User: The target is a cysteine-rich CPCC domain-containing protein: MKRIKCPCCGYYTIESEDEVIADICGVCFWQYDWIAQKYPDKIIGPNKISLNEATKNYKQHNISDLRFKNEKYTRNPLPEELPQNNE
The starting minibinder is: SEAERFARKLKLFVAKQADDFSDEQKAIARRFARDLSGALEEYKRRVARGESERESLRIFLESAKSLVEMLKSMPGLAEALSNAIDRKLAN

Predicted structure:
């Protein structure tokens, strides 16, 4: 199975760019959105925060969007999601 | 397992989309997630008893599709989930 790097947390949690429903990173709760890669400073797309802000939030609070920080939507990366197992 | 990954994918998607919904719709979405977790636990019991993983996955997916009916008040969400489940069933 080919894994894709989540642009927010850097773990390989995204299974496909072309899904019927959007992939949401199980580690940081970022919804995969290739437009956010193109415009990382802009507040654009379904996440309602920029990718750069989401990355800052993850580094500081282990979640992309602080509105969800008291929820159970994140987890530690699995071994197969680590960069050393995908690069 | 494939069932666990797919169930979590559906639950996270529902949680993310429901952020913009009414309190009543959010309560329905939470019930969907709870009932989906119950269907996943039944899948796990079947596999632990030695039943086929493929057949157990099919039963889980059909249960999940039945649960989508409770999301009728959120038709875009219900359609997306139904389509994702149908794609899984077709393989």
């Amino acid at each position: 199975m080919k894994r894709i790097k989540c642009p927010c947390c850097g773990y390989y949690t995204i299974e496909s760019e072309d899904e019927v429903i959007a992939d949401i990173c199980g580690v940081c709760f970022w919804q995969y959105d290739w437009i956010a890669q193109k415009y990382p400073d802009k507040i654009i797309g379904p996440n309602k925060i920029s990718l750069n802000e989401a990355t800052k939030n993850y580094k500081q609070h282990n979640i992309s969007d602080l509105r969800f920080k008291n929820e159970k939507y994140t987890r530690n990366p699995l071994p197969e999601e680590l960069p050393q197992n995908n690069e | 397992s494939e069932a666990e990954r797919f169930a979590r994918k559906l639950k996270l998607f529902v949680a993310k989309q429901a952020d913009d919904f009414s309190d009543e719709q959010k309560a329905i979405a939470r019930r969907f997630a709870r009932d989906l977790s119950g269907a996943l636990e039944e899948y796990k019991r079947r596999v632990a008893r030695g039943e086929s993983e493929r057949e157990s996955l099919r039963i889980f997916l059909e249960s999940a599709k039945s649960l989508v009916e409770m999301l009728k008040s959120m038709p875009g969400l219900a359609e997306a989930l139904s389509n994702a489940i149908d794609r899984k069933l077709a393989n």

Model: The structures and binding effects that follow, however plausible, are computed rather than measured.

User: Gain, loss or no change from the binder edits R5->E + A15->Y + D19->E + R87->F?

Model: A predicted loss. In the parent, helix 1 residues R5 and D19 form salt bridges with target E15 and R67, A15 rests against target Y73, and R87 on helix 4 touches target V20. The variant cannot be placed reliably, and no single edit can be blamed.

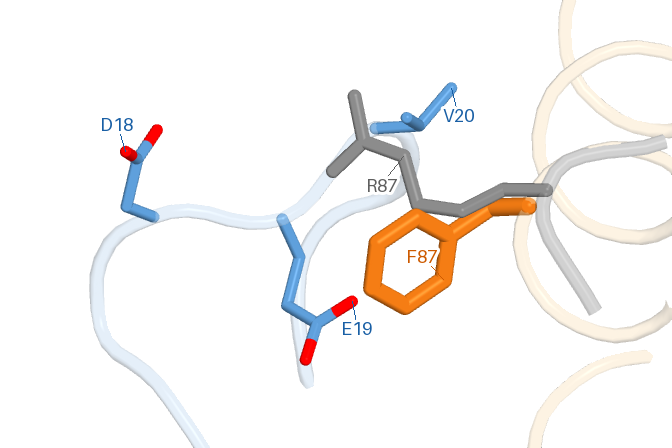
R87->F overlaid on the parent's pose near target D18, E19 and V20, with the old side chain gray, the new one orange and target residues blue. Throughout, dashed lines are the polar contacts of just the one model drawn; the text goes by what most predictions agree on, which may be fewer bonds.

User: Should K9->F be considered a gain-of-binding variant?

Model: No, it is predicted to lose binding. K9 on helix 1 pairs with target E19 and D23 and lies against target I21. Phenylalanine gives no dependable pose, probably because a neutral ring cannot satisfy those two acids.

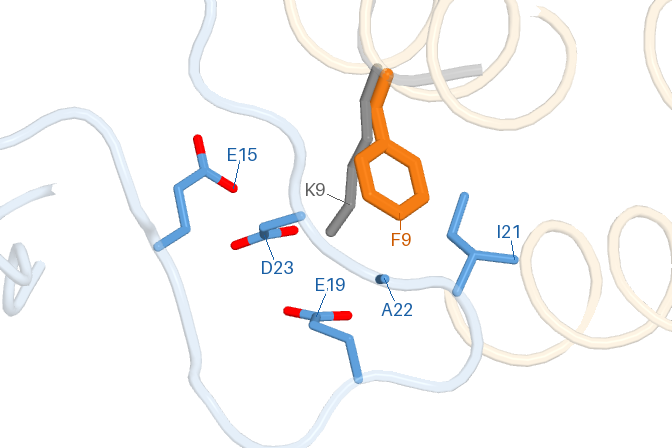
K9->F overlaid on the parent's pose near target E19, I21 and D23.

User: Does D20->V bring about stronger binding than the parent's?

Model: No, predicted binding weakens sharply. D20 on helix 1 forms a salt bridge with target K48. Valine removes the charge and leaves the pose uncertain, suggesting that this pair helps anchor the helix.

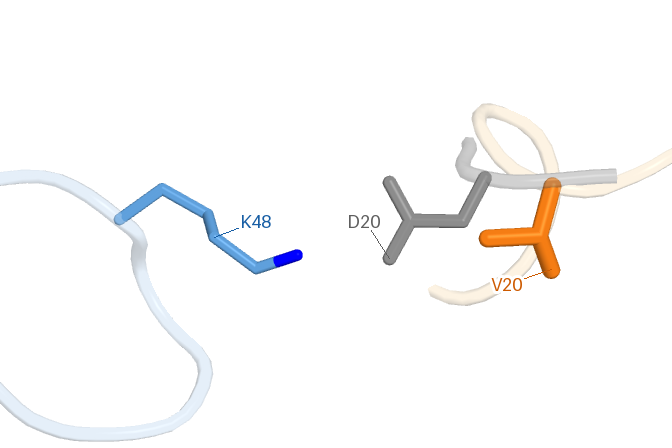
D20->V beside target K48.

User: If we introduce K16->F, should we expect the binder to improve?

Model: No, expect a steep decline. K16 on helix 1 lies across target I24 and F29 and hydrogen-bonds to target N47 and the F29 backbone. Phenylalanine's ring cannot donate those bonds, which may be why no reliable pose emerges.

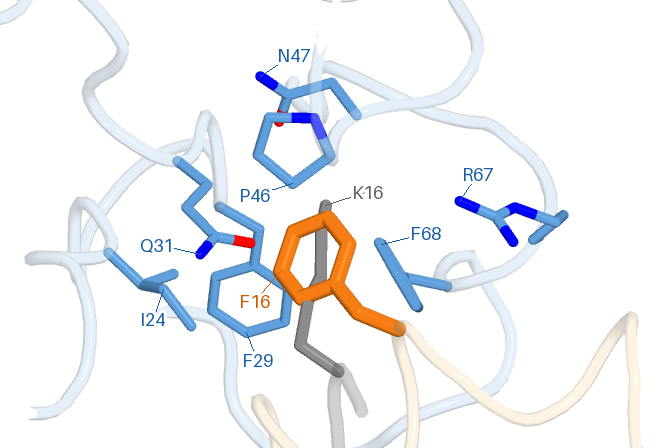
K16->F among target I24, F29 and N47.

User: Gain, loss or no change from R8->E + E79->S?

Model: A large predicted gain, and this becomes the parent. R8 on helix 1 hydrogen-bonds to the target's G26 backbone but sits against its similarly charged R75, whereas E8 forms a salt bridge with R75. Position 79 on helix 4 has no lasting target contact before or after. Binder F13 and A15 also pick up target A22 and F29, respectively. The new charge pair looks favorable, but neither edit can be credited alone.

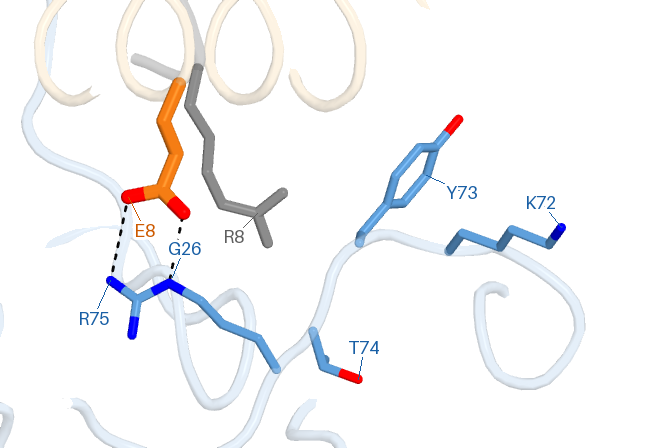
R8->E near target G26 and R75.

User: Should D19->Y be considered a gain-of-binding variant?

Model: Yes, it is predicted to gain binding and is carried forward. Aspartate's salt bridges with target K48 and R67 give way to a ring that meets target F29 and F68 and a hydrogen bond to target E71. Binder L12, K16 and A33 add contacts too. Tyrosine seems to suit this aromatic patch with its polar edge.

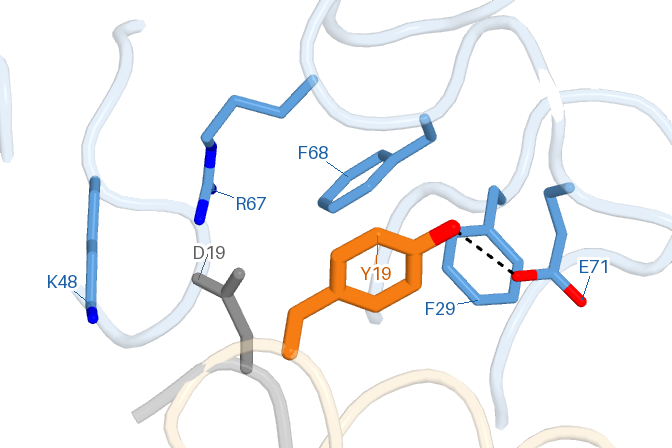
D19->Y among target F29, K48, R67, F68 and E71.

User: Does K16->R bring about stronger binding than the parent's?

Model: No, modelled binding weakens. Arginine keeps the packing against target I24, F29 and F68, but trades lysine's hydrogen bonds for one to the target's P46 backbone. It also approaches the positive target R67, and binder D20 loses its bridge to target K48. Any of these could contribute.

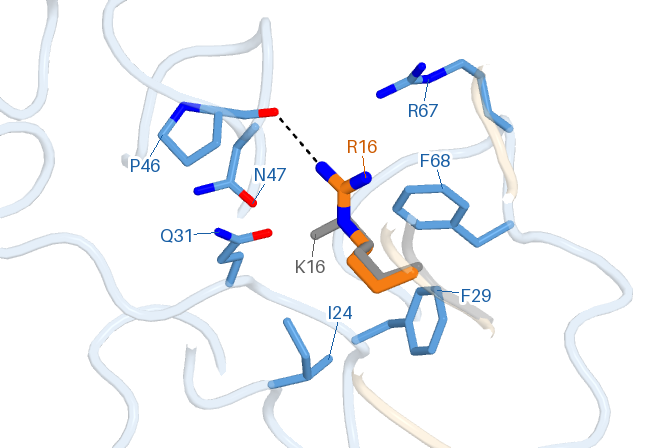
K16->R near target F29, P46, N47 and R67.

User: If we introduce L12->S + F13->W + Q17->I + A80->M, should we expect improvement?

Model: No, expect a large decline. On helix 1, L12 nestles among target I24, G26, F29 and Y73, and Q17 hydrogen-bonds to target Q31. The variant sits differently: S12 only grazes target E15, W13 shifts toward target D23 and I24, I17 meets target F29 and Y73, and M80 on helix 4 reaches target I24, F29 and Q31. Losing the leucine anchor is one possible cause.

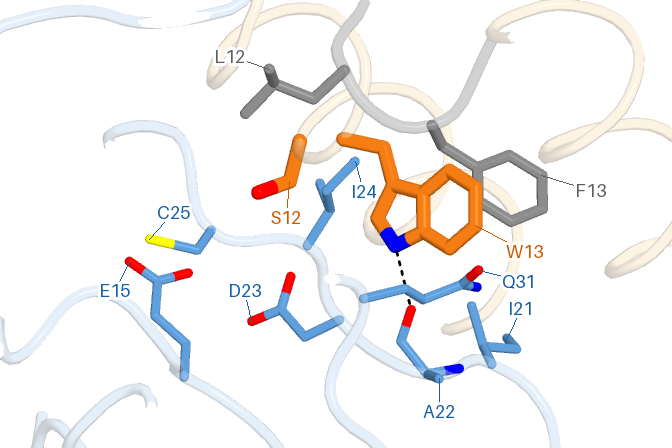
F13->W and L12->S with target E15, A22, D23 and I24.

User: Gain, loss or no change from Y19->W + D20->Y?

Model: A large computed loss. W19 touches target R67 and F68 but lacks tyrosine's contacts with target F29 and E71. Y20 leans on target K48 without a salt bridge, and binder L12 and A33 lose target Y73. Extra aromatic bulk apparently does not replace the specific polar pairings.

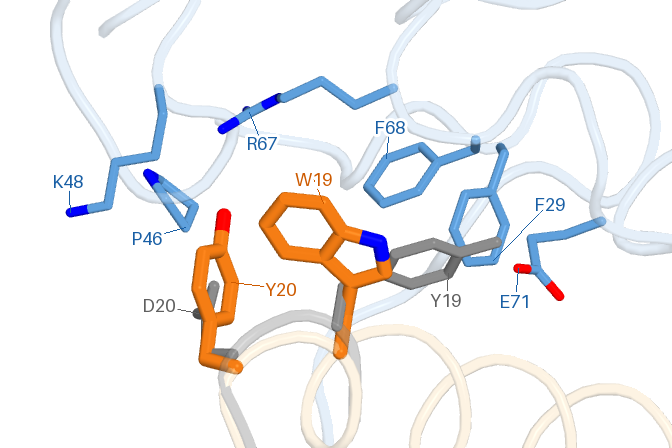
Y19->W + D20->Y near target F29, K48, R67, F68 and E71.

User: Should E8->D + F13->W count as a gain-of-binding variant?

Model: No, it is expected to lose binding. D8 drops the bridge to target R75, plausibly because it is shorter. W13 contacts target I21 and I24 instead of I21 and A22. Binder A15 and Y19 both lose target F29, with Y19 now engaging target R67. Either edit could be responsible.

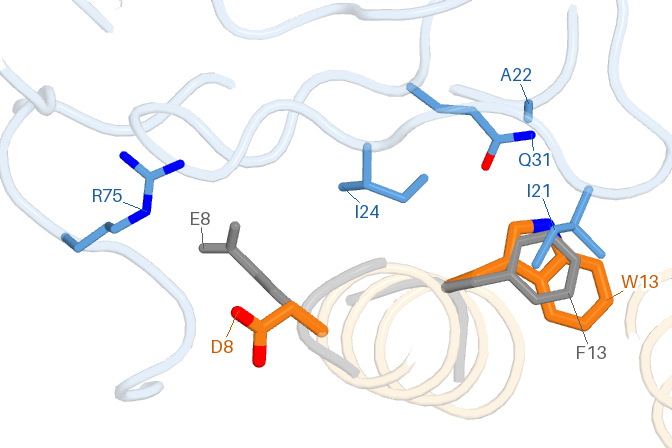
E8->D + F13->W with target I21, A22, I24 and R75.

User: Does F13->I + K16->F bring about stronger binding than the parent's?

Model: No, predicted binding is far weaker. I13 keeps target I21 but loses A22. F16 touches a broad target surface, including I24, F29 and F68, without lysine's hydrogen bonds, and binder Q17 loses its bond to target Q31. The wider packing does not appear to make up for these losses.

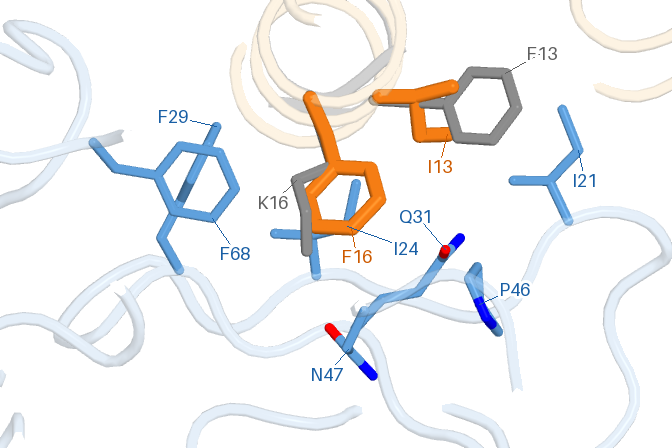
F13->I + K16->F among target I21, I24, F29, Q31 and N47.

User: If we introduce A3->G + K16->R + A33->L + M74->I, should we expect the binder to improve?

Model: Yes, improvement is expected, and all four edits enter the parent. L33 on helix 2 offers target Y73 a larger hydrophobic partner than alanine. Positions 3, in helix 1, and 74, in a loop, make no persistent target contact before or after, while binder R5 gains a bridge to target E81. R16 again bonds to the target's P46 backbone. Since K16->R is unfavorable alone, the benefit presumably depends on the other edits, though none is isolated.

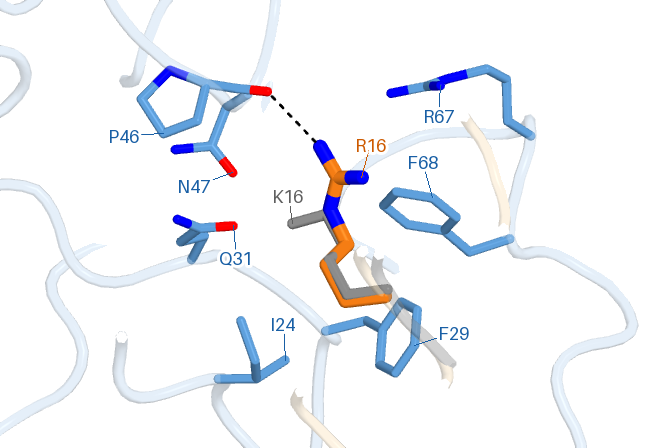
K16->R among target I24, F29, P46, R67 and F68.

User: Gain, loss or no change from F13->Y + Y19->A?

Model: A large predicted loss. Y13 holds target I21 but not A22. A19 retains only target F68, giving up target F29 and the hydrogen bond to E71. Stripping the ring from that patch is a likely cost, though position 13 may share the blame.

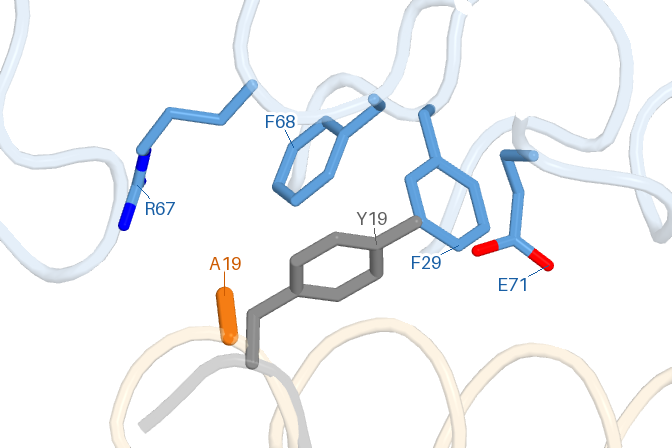
Y19->A beside target F29, F68 and E71.

User: Should R5->K + R16->Y + Y19->R + R87->I be considered a gain-of-binding variant?

Model: No, modelled binding falls heavily. K5 keeps the bridge to target E15 but not E81, and Y16 hydrogen-bonds to target N47 instead of P46. R19 leaves target F29 and E71, pairing with target D65 close to the positive R67. I87 exchanges a bond to the target's D18 backbone for contact with V20. Binder K9, L12 and Q17 also lose contacts, so the cost may be spread widely.

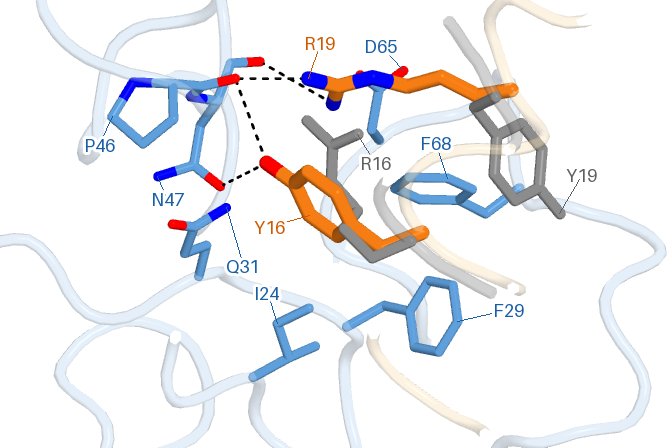
R16->Y and Y19->R near target F29, P46, N47, D65 and F68.

User: Does R16->E + L33->A + A80->I + A84->L give stronger binding than the parent's?

Model: No, computed binding weakens greatly, with no trustworthy pose. The edits reverse the charge at position 16, shrink a partner of target Y73, and enlarge two helix 4 alanines close to target I21. Lost contacts and crowding are both plausible, but cannot be told apart.

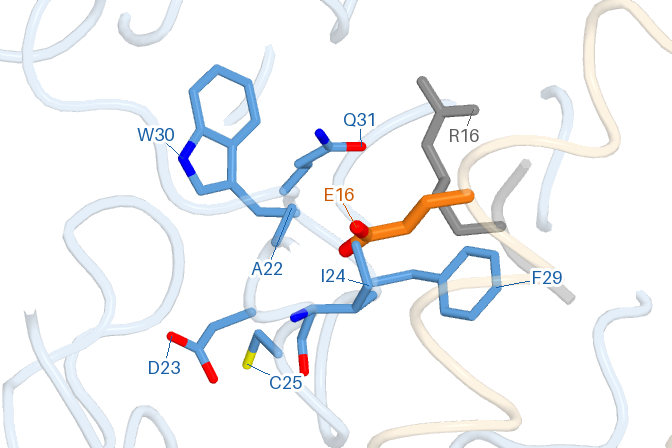
R16->E overlaid on the parent's pose near target I24, F29 and Q31.

User: If we introduce F13->I alone, should we expect improvement?

Model: No, expect a large decline. F13 covers target I21 and A22, while I13 reaches only A22. Binder K9 also loses target I21 and its bridges to target E19 and D23. The ring may help hold this target loop where the lysine can engage it.

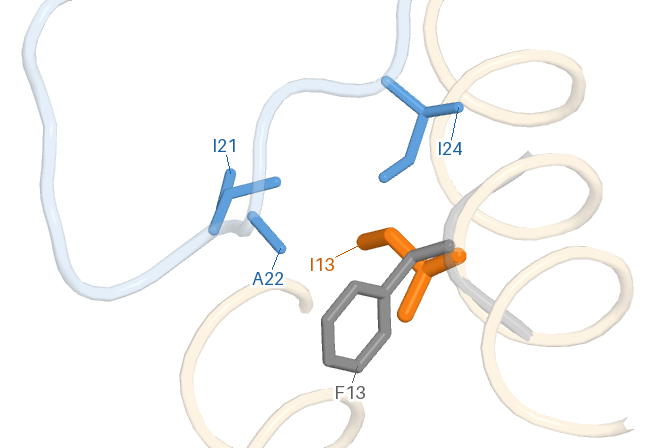
F13->I beside target I21, A22 and I24.

User: Gain, loss or no change from L12->F + R16->I?

Model: A large predicted loss. Phenylalanine may overfill leucine's place among target I24, G26, F29 and Y73, and isoleucine cannot reproduce arginine's bond to the target's P46 backbone. Without a reliable pose, both explanations remain tentative.

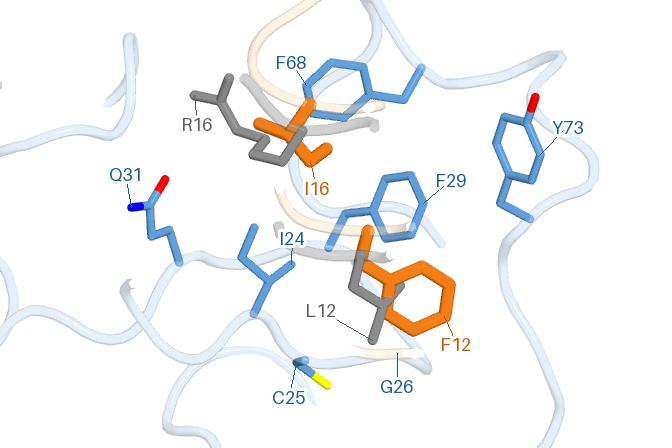
L12->F + R16->I overlaid on the parent's pose near target I24, F29, F68 and Y73.

User: Should L12->E be considered a gain-of-binding variant?

Model: No, it is predicted to lose much of its binding, and no convincing pose remains. The edit puts a charge where leucine meets target I24, F29 and Y73. Burying a carboxylate against that largely nonpolar surface is probably costly.

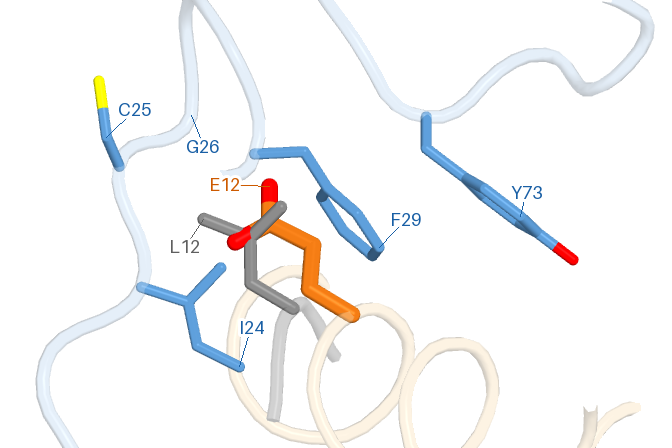
L12->E among target I24, G26, F29 and Y73.

User: Does E8->R bring about stronger binding than the parent's?

Model: No; predicted binding roughly matches the parent's, and E8 stays. R8 gives up the salt bridge to target R75, but lies against that residue and hydrogen-bonds to the target's Y73 backbone. Binder R5 loses its bridge to target E81. These changes may offset one another, and they caution against attributing the R8->E + E79->S gain to charge pairing alone.

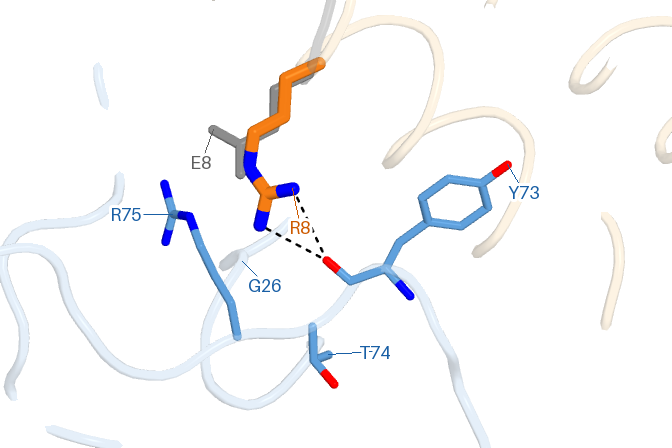
E8->R near target Y73 and R75.

User: Which design is best overall?

Model: The current parent, predicted to bind far better than the start, carries A3->G + R8->E + K16->R + D19->Y + A33->L + M74->I + E79->S.
Its sequence is: SEGERFAEKLKLFVARQAYDFSDEQKAIARRFLRDLSGALEEYKRRVARGESERESLRIFLESAKSLVEMLKSIPGLASALSNAIDRKLAN

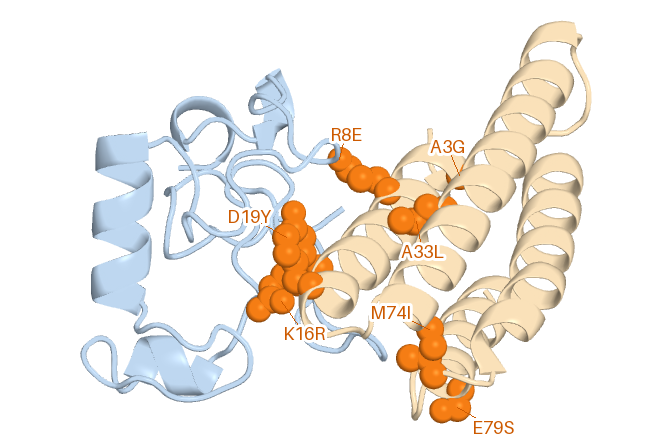
The final complex, with the target pale blue, the binder pale orange and side chains that differ from the start as orange spheres.

User: What does this target want from a binder?

Model: The predictions favor a helix with a hydrophobic center and matched polar groups around it. Single edits support leucine at binder position 12 against target I24, F29 and Y73, phenylalanine at 13 over target I21 and A22, and tyrosine at 19 reaching target F29, F68 and E71. They also support lysine at 9 for target E19 and D23, and aspartate at 20 for target K48.

Binder position 16 favors a long, positive hydrogen-bond donor, with lysine ahead in the direct comparison even though the best design carries arginine. Position 8 accepts glutamate or arginine in that design, and L33 is supported only as part of a group.

The predictions argue against an acid at 12, isoleucine at 13, and trading the charged side chains at 9, 16 or 20 for hydrophobic ones.